The target was a YqcC-like domain-containing protein from Thiopseudomonas alkaliphila.

Target sequence: MSAEIRAQLASAFEELVIEMQALDWWTLPRPSLAALASEQPFAADTMAFNQWLRWVFVERLQALLDSPESALPTRCSIEPMAEYMHQHELEKVAALLAKLRLIDQLLTQE

Starting nanobody, numbered sequentially along the chain: EVQLVESGGGLVQPGGSLRLSCAASGFTSSRYVMSWVRQAPGKGLEWVATIIDFFDFTYYVDSVKGRFTISRDNAKKSLYLQMNSLRAEDTAVYYCAAIEFLRRRRENAREYRGQGTLVTVSS

Modelled complex:
Amino acid sequence: MSAEIRAQLASAFEELVIEMQALDWWTLPRPSLAALASEQPFAADTMAFNQWLRWVFVERLQALLDSPESALPTRCSIEPMAEYMHQHELEKVAALLAKLRLIDQLLTQE
Amino acid sequence: EVQLVESGGGLVQPGGSLRLSCAASGFTSSRYVMSWVRQAPGKGLEWVATIIDFFDFTYYVDSVKGRFTISRDNAKKSLYLQMNSLRAEDTAVYYCAAIEFLRRRRENAREYRGQGTLVTVSS
Repeated sequence: MSAEIRAQLASAFEELVIEMQALDWWTLPRPSLAALASEQPFAADTMAFNQWLRWVFVERLQALLDSPESALPTRCSIEPMAEYMHQHELEKVAALLAKLRLIDQLLTQE
Repeated sequence: EVQLVESGGGLVQPGGSLRLSCAASGFTSSRYVMSWVRQAPGKGLEWVATIIDFFDFTYYVDSVKGRFTISRDNAKKSLYLQMNSLRAEDTAVYYCAAIEFLRRRRENAREYRGQGTLVTVSS
């Protein structure tokens, strides 16, 4: 991972956290052990999509940032699913979606 | 025109294995997510498995966990479902399904489903 891409990713991650805080999504409860064991898509039957963002997506992305030797994933397309799952509140989540889009772009290098 | 073409179904005994394939073509966007869904006789559609464009995370309905494995080949635009330890209750028509994300003002996504492939698990 180039130092430039890693720096941009860290900046986008910090902005994502700010947007999640503004939505009151940062303090969502940690899911139960049973819910964490669920591997259904975004854990929709045991965990809401915003909880999945907080406790699965964010935690995995932080681990990537904390490990400079880690390989980048080859693709990341989370923004389109976030938009789909929150299509009834798009104005409320617009800033969050913008940050997810930036992260998708940084992690989907040609 | 988007086409999803499933193959690999058939008749198999309980405990057997099958591998389903789905060949995809015609997407106008590079952003799509694909899943397997199934419909048992006399029942509605049931979601089975999805693979995510984030560390290739995979998700399964509880009834198939540990027995089924979803995978993909992005170069061939193909989706796979390896089904092991098959049971009579897995008998269904299996469909490849996709959501194509279009980012248009009036239509953000389109949903597609193939014609399906029949899996029969019987003695």

All structures and binding outcomes described here were computed, and none was measured.

## Mutant 1

The binder mutations Thr50Ser and Asp53Glu both fell in CDR2. Thr50 had rested on target Pro41, while Asp53 lay along target Arg75, Cys76 and Ser77, with a salt bridge to Arg75 and a backbone hydrogen bond to Ser77. The mutant underperformed the starting design in silico and could not be placed reliably on the target. Either the lost methyl group or the longer acid may have disturbed the fit, and the starting design remained the parent sequence.

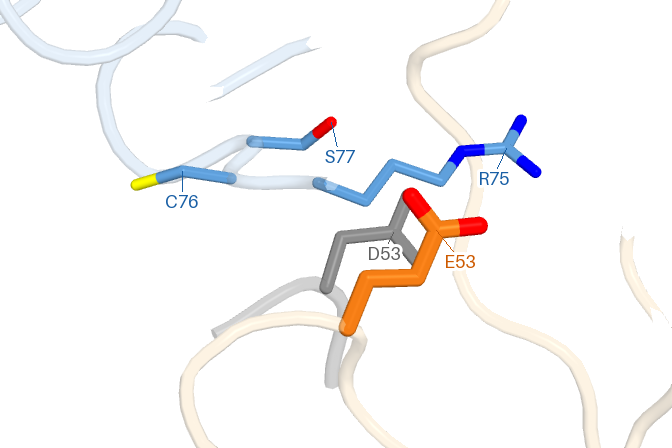
Asp53Glu is shown with the old side chain in gray, the new one in orange, and target Arg75, Cys76 and Ser77 in blue. Here and below, any dashes link polar atoms that lie close in one sampled model; only those that persist from model to model count as bonds in the text.

## Mutant 2

Tyr59Asp in CDR2 was paired with Asn108Arg in CDR3. Tyr59 had contacted target Glu39, Gln40 and Pro41 and hydrogen-bonded to target Trp52, whereas Asn108 only grazed target Glu83. The pair came out behind in the prediction, and its binding mode was uncertain. Trading a ring for an acid near Glu39 was a plausible cause, although neither mutation was tested alone.

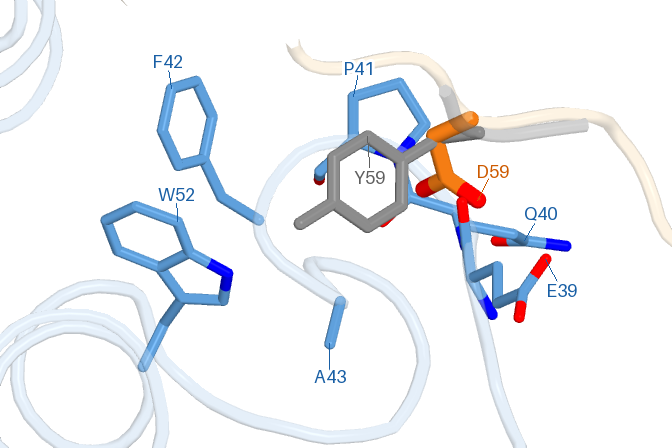
Tyr59Asp is overlaid on the parent's pose, near target Glu39, Gln40, Pro41 and Trp52.

## Mutant 3

Glu107Pro and Asn108Thr changed neighbors in CDR3, where Glu107 had no stable target contact and Asn108 brushed target Glu83. Together they were predicted to be advantageous, and the mutant became the parent sequence. Pro107 sat against target Glu83, Tyr84, Gln87 and Leu90, with Thr108 just reaching Tyr84. Binder Arg31 also gained a salt bridge to target Glu83, and binder Ser30 a backbone hydrogen bond to target Ser77. Removing a negative charge may have let the loop approach this acidic helix.

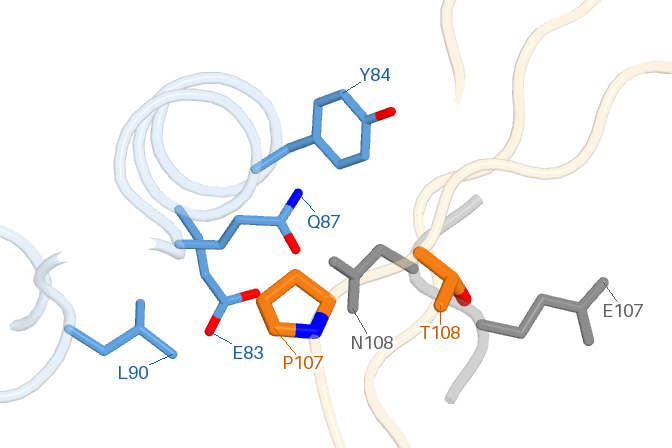
Glu107Pro and Asn108Thr are shown with target Glu83, Tyr84, Gln87 and Leu90, the old binder overlaid on the new pose.

## Mutant 4

Ile52Gly removed a CDR2 side chain that had leaned on target Phe42. The mutation was predicted to be severely damaging, and no trustworthy complex emerged. Glycine probably left a hydrophobic gap and made the loop more flexible.

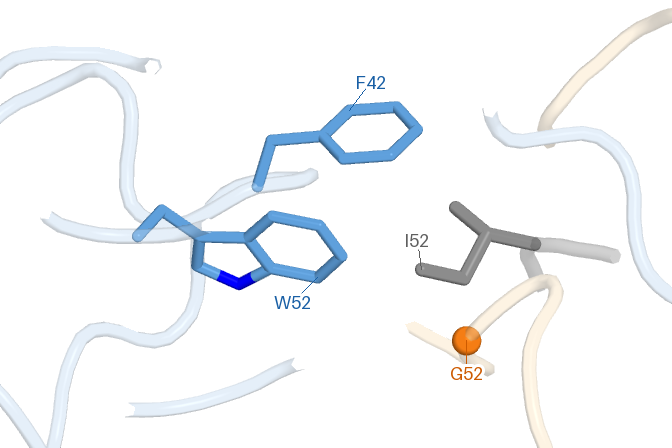
Ile52Gly is shown beside target Phe42 and Trp52.

## Mutant 5

Arg104Gly replaced a CDR3 arginine that had made no lasting contact with the target. This mutant outperformed the parent sequence in silico and took its place. Gly104 had no stable partner either, so the contacts did not explain the gain.

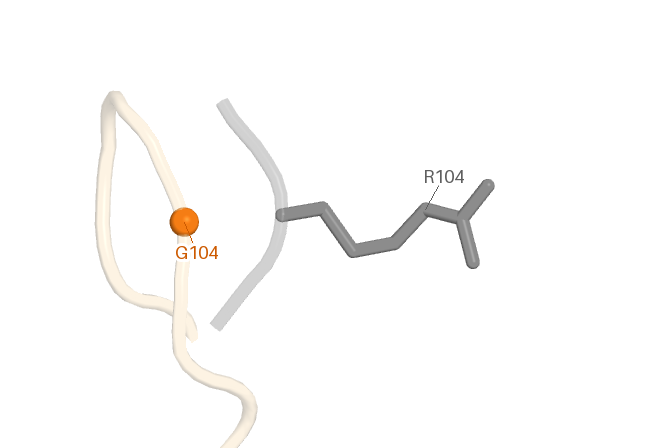
Arg104Gly is shown with no target residue near enough to draw.

## Mutant 6

Phe55Tyr and Tyr59Glu altered two CDR2 aromatics. Phe55 had nestled among target Arg60, Leu61, Leu64 and Pro73, and Tyr59 had lain along target Glu39 to Pro41. The prediction put the mutant far behind, without a dependable pose. An acid at position 59 may again have been repelled by Glu39, and the added hydroxyl at 55 may have suited its largely nonpolar surroundings poorly.

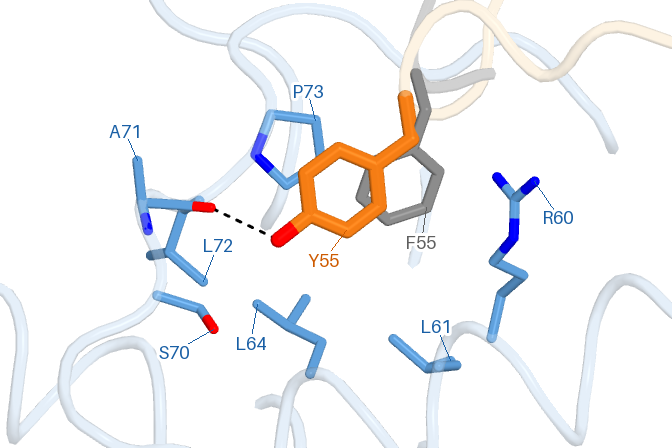
Phe55Tyr is shown among target Arg60, Leu61, Leu64 and Pro73.

## Mutant 7

Asp53Trp put an indole in place of the CDR2 acid that had paired with target Arg75. It underperformed by a wide margin in silico, leaving the binder's placement unresolved. Tryptophan could not keep the salt bridge and was probably too bulky for the close backbone approach to target Ser77.

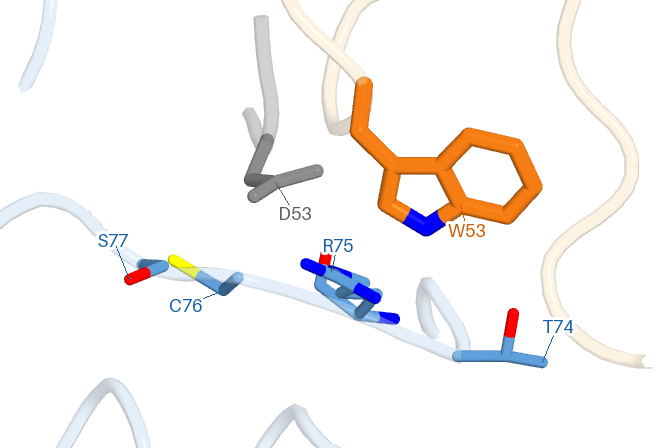
Asp53Trp is overlaid on the parent's pose, beside target Thr74, Arg75, Cys76 and Ser77.

## Mutant 8

Ile52Pro and Phe57Trp were combined in CDR2, where binder Ile52 had touched target Phe42 and binder Phe57 had touched target Arg60. The combination was predicted to be highly damaging and gave no reliable interface. Proline may have distorted the backbone leading into Asp53, though this mutant alone could not separate the two effects.

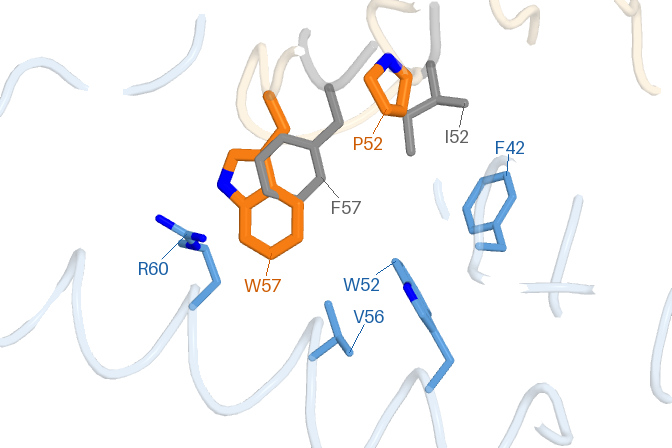
Ile52Pro and Phe57Trp are shown with target Phe42, Trp52, Val56 and Arg60.

## Mutant 9

Phe54Ile replaced a CDR2 ring that had been seated among target Trp52, Phe57, Arg60, Leu61 and Ile78. The mutant came out far behind in the prediction. Ile54 still met target Trp52, Phe57 and Ile78 and added Phe42 and Ser77, but no longer reached Arg60 or Leu61. The shorter, branched side chain apparently could not fill this pocket as the ring had.

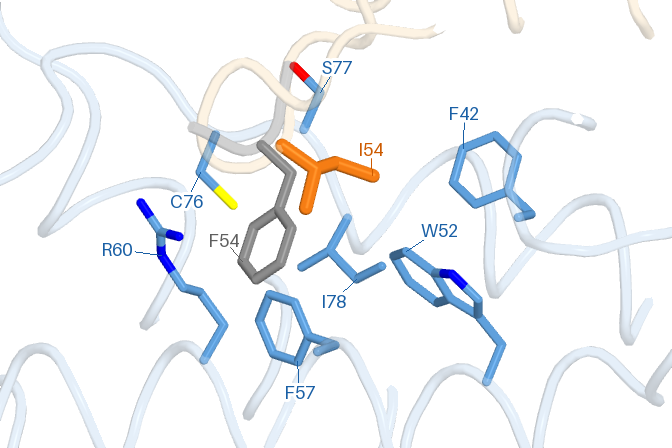
Phe54Ile is shown among target Phe42, Trp52, Phe57, Arg60 and Ile78.

## Mutant 10

Ile52Leu changed the CDR2 contact with target Phe42, and Pro107Asn changed the CDR3 contact with target Glu83, Gln87 and Leu90. In silico, the pair greatly underperformed the parent sequence, and its contacts could not be assigned with confidence. Position 52 may need isoleucine's particular branching, but the asparagine could also have contributed.

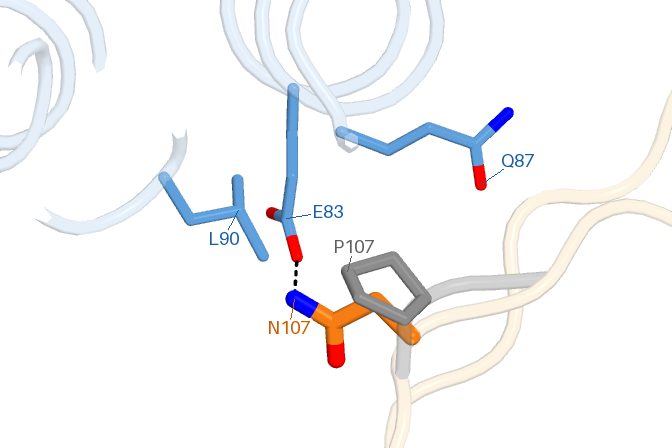
Pro107Asn is shown beside target Glu83, Gln87 and Leu90.

## Mutant 11

Arg31Asn in CDR1 accompanied Tyr59Asp in CDR2. Arg31 had formed salt bridges with target Glu79 and Glu83 while resting on Pro80, and Tyr59 had covered target Glu39 to Pro41. These mutations were predicted to be strongly damaging. Asn31 kept the Pro80 contact and hydrogen-bonded to target Ser77, while Asp59 only skimmed target Leu36. The loss of the salt bridges and of the ring's packing probably both mattered.

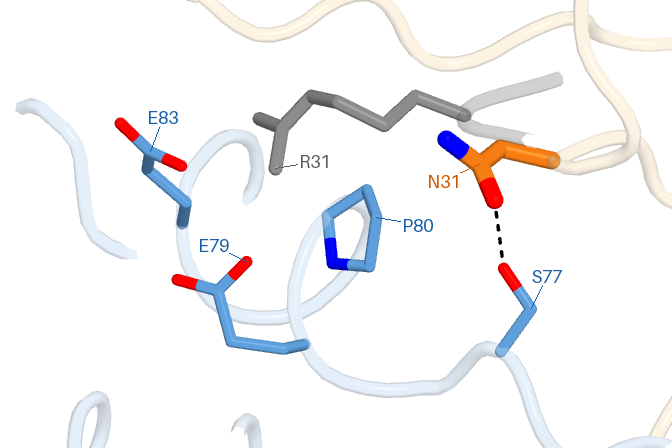
Arg31Asn is shown with target Ser77, Glu79, Pro80 and Glu83.

## Mutant 12

Tyr59Phe took the hydroxyl off the ring beside target Glu39 to Pro41, and Pro107Leu replaced the proline against target Glu83, Gln87 and Leu90. The mutant fell far behind in the prediction. Phe59 now contacted target Trp52, Leu107 met target Pro80, Glu83 and Tyr84, and binder Arg31 lost both salt bridges. Leucine may have crowded Arg31, or the missing hydroxyl may have let the ring shift.

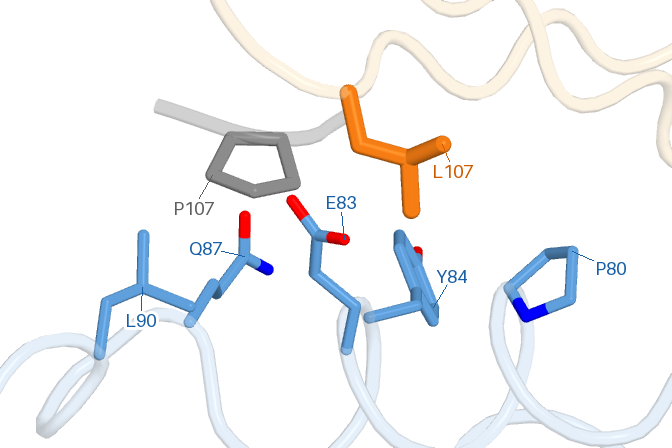
Pro107Leu is shown with target Pro80, Glu83, Tyr84, Gln87 and Leu90.

## Mutant 13

Phe57Trp enlarged the binder ring next to target Arg60, while Pro107Gly removed the side chain touching target Glu83, Gln87 and Leu90. The pair came out ahead in the prediction and was carried into the parent sequence. Trp57 spanned target Val56 and Arg60, and Gly107 made a backbone hydrogen bond to Gln87. Either the broader ring or the new bond could have accounted for the gain. The result also pointed to Ile52Pro as the likelier problem in mutant 8.

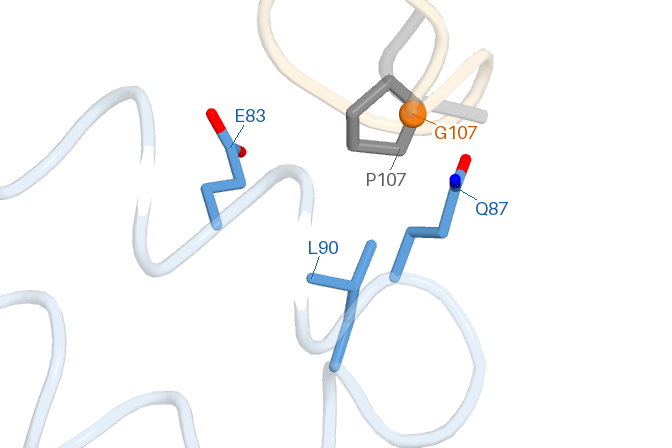
Pro107Gly is shown beside target Glu83, Gln87 and Leu90.

## Mutant 14

Asp53Ile placed a branched hydrocarbon where the CDR2 aspartate had met target Arg75, Cys76 and Ser77. It underperformed heavily in silico, with no well-defined pose. Since glutamate (in a double mutant) and tryptophan had also fallen behind, the site seemed to favor both a negative charge and a short side chain.

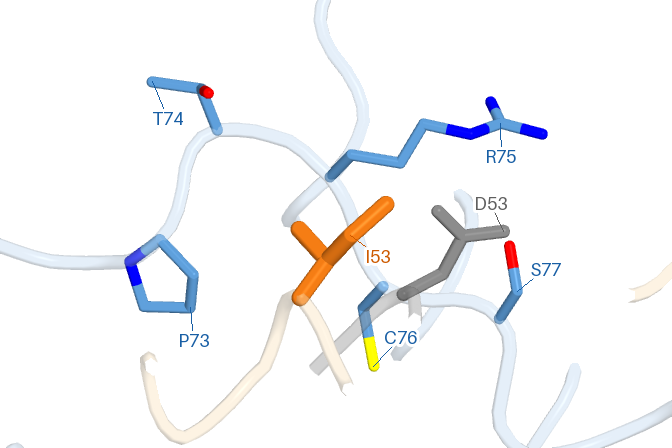
Asp53Ile is shown along target Pro73 to Ser77.

## Mutant 15

Arg31Asn was combined with Gly107Asp. Arg31 had bridged target Glu79 and Glu83, and Gly107 had hydrogen-bonded to target Gln87. The mutations were predicted to be very damaging, and the geometry of the complex was uncertain. Removing a positive charge and adding a negative one near the same acidic helix was a likely cause.

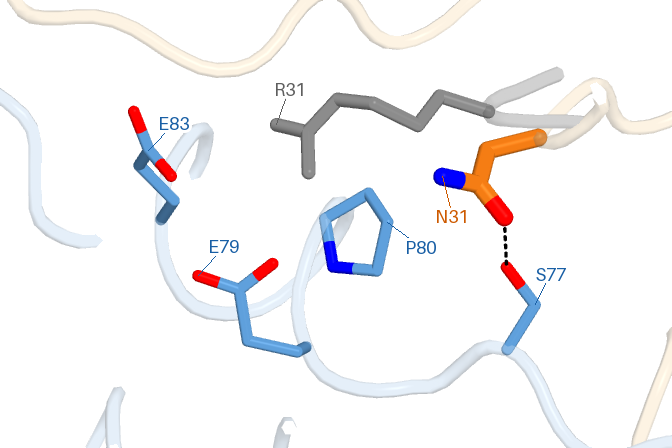
Arg31Asn is shown near target Ser77, Glu79, Pro80 and Glu83.

## Mutant 16

Arg31Ser changed only the CDR1 arginine that had engaged target Glu79, Pro80 and Glu83. The prediction placed it far behind the parent sequence. Like asparagine in mutant 11, Ser31 touched Pro80 and hydrogen-bonded to target Ser77. That neutral bond was apparently a poor substitute for the salt bridges.

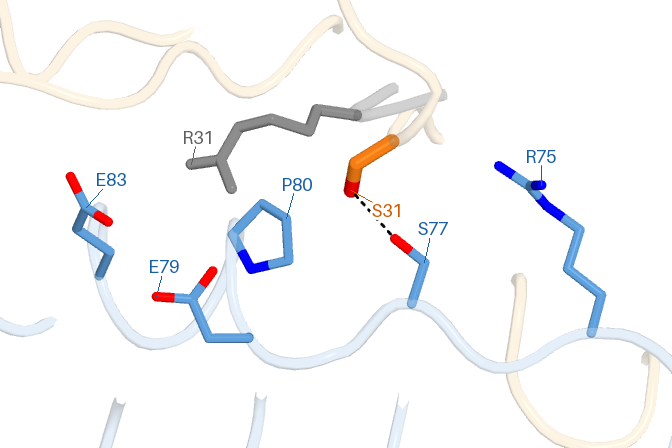
Arg31Ser is shown with target Arg75, Ser77, Glu79, Pro80 and Glu83.

## Final design

Mutant 13 was the best overall. It differed from the start by Phe57Trp, Arg104Gly, Glu107Gly and Asn108Thr, far outperformed it in silico, and had a confidently predicted interface.

Final sequence: EVQLVESGGGLVQPGGSLRLSCAASGFTSSRYVMSWVRQAPGKGLEWVATIIDFFDWTYYVDSVKGRFTISRDNAKKSLYLQMNSLRAEDTAVYYCAAIEFLRGRRGTAREYRGQGTLVTVSS

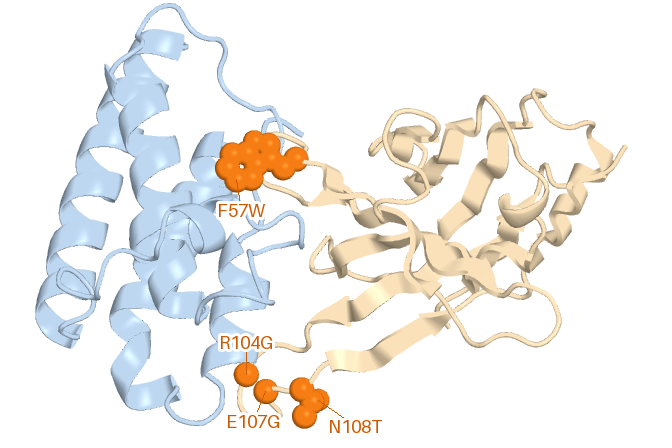
The final complex is shown with the target in pale blue, the binder in pale orange, and side chains that differ from the start as orange spheres.

## What the predictions favored

The binder's CDR2 carried most of the modelled interface. The predictions favored isoleucine at 52 against target Phe42, a short acid at 53 beside target Arg75, and phenylalanine at 54 in the hydrophobic pocket. Further aromatics surrounded this core: Phe55 against target Leu64 and Pro73, Trp57 across target Val56 and Arg60, and Tyr59 on target Gln40 and Pro41.

At the target's acidic helix, the preferred binder had arginine at 31 to pair with Glu79 and Glu83. Binder Phe101 covered target Pro80, Met81 and Tyr84 but was never varied. In CDR3, glycine was favored over arginine at 104, and proline or glycine at 107 appeared in improved designs, always alongside another mutation.

The clearest changes to avoid were stripping the side chain from 52, making 53 hydrophobic, and losing the ring at 54 or the positive charge at 31. Acids at binder positions 59 and 107, near the target's glutamates, also appeared unfavorable, although that evidence came only from double mutants.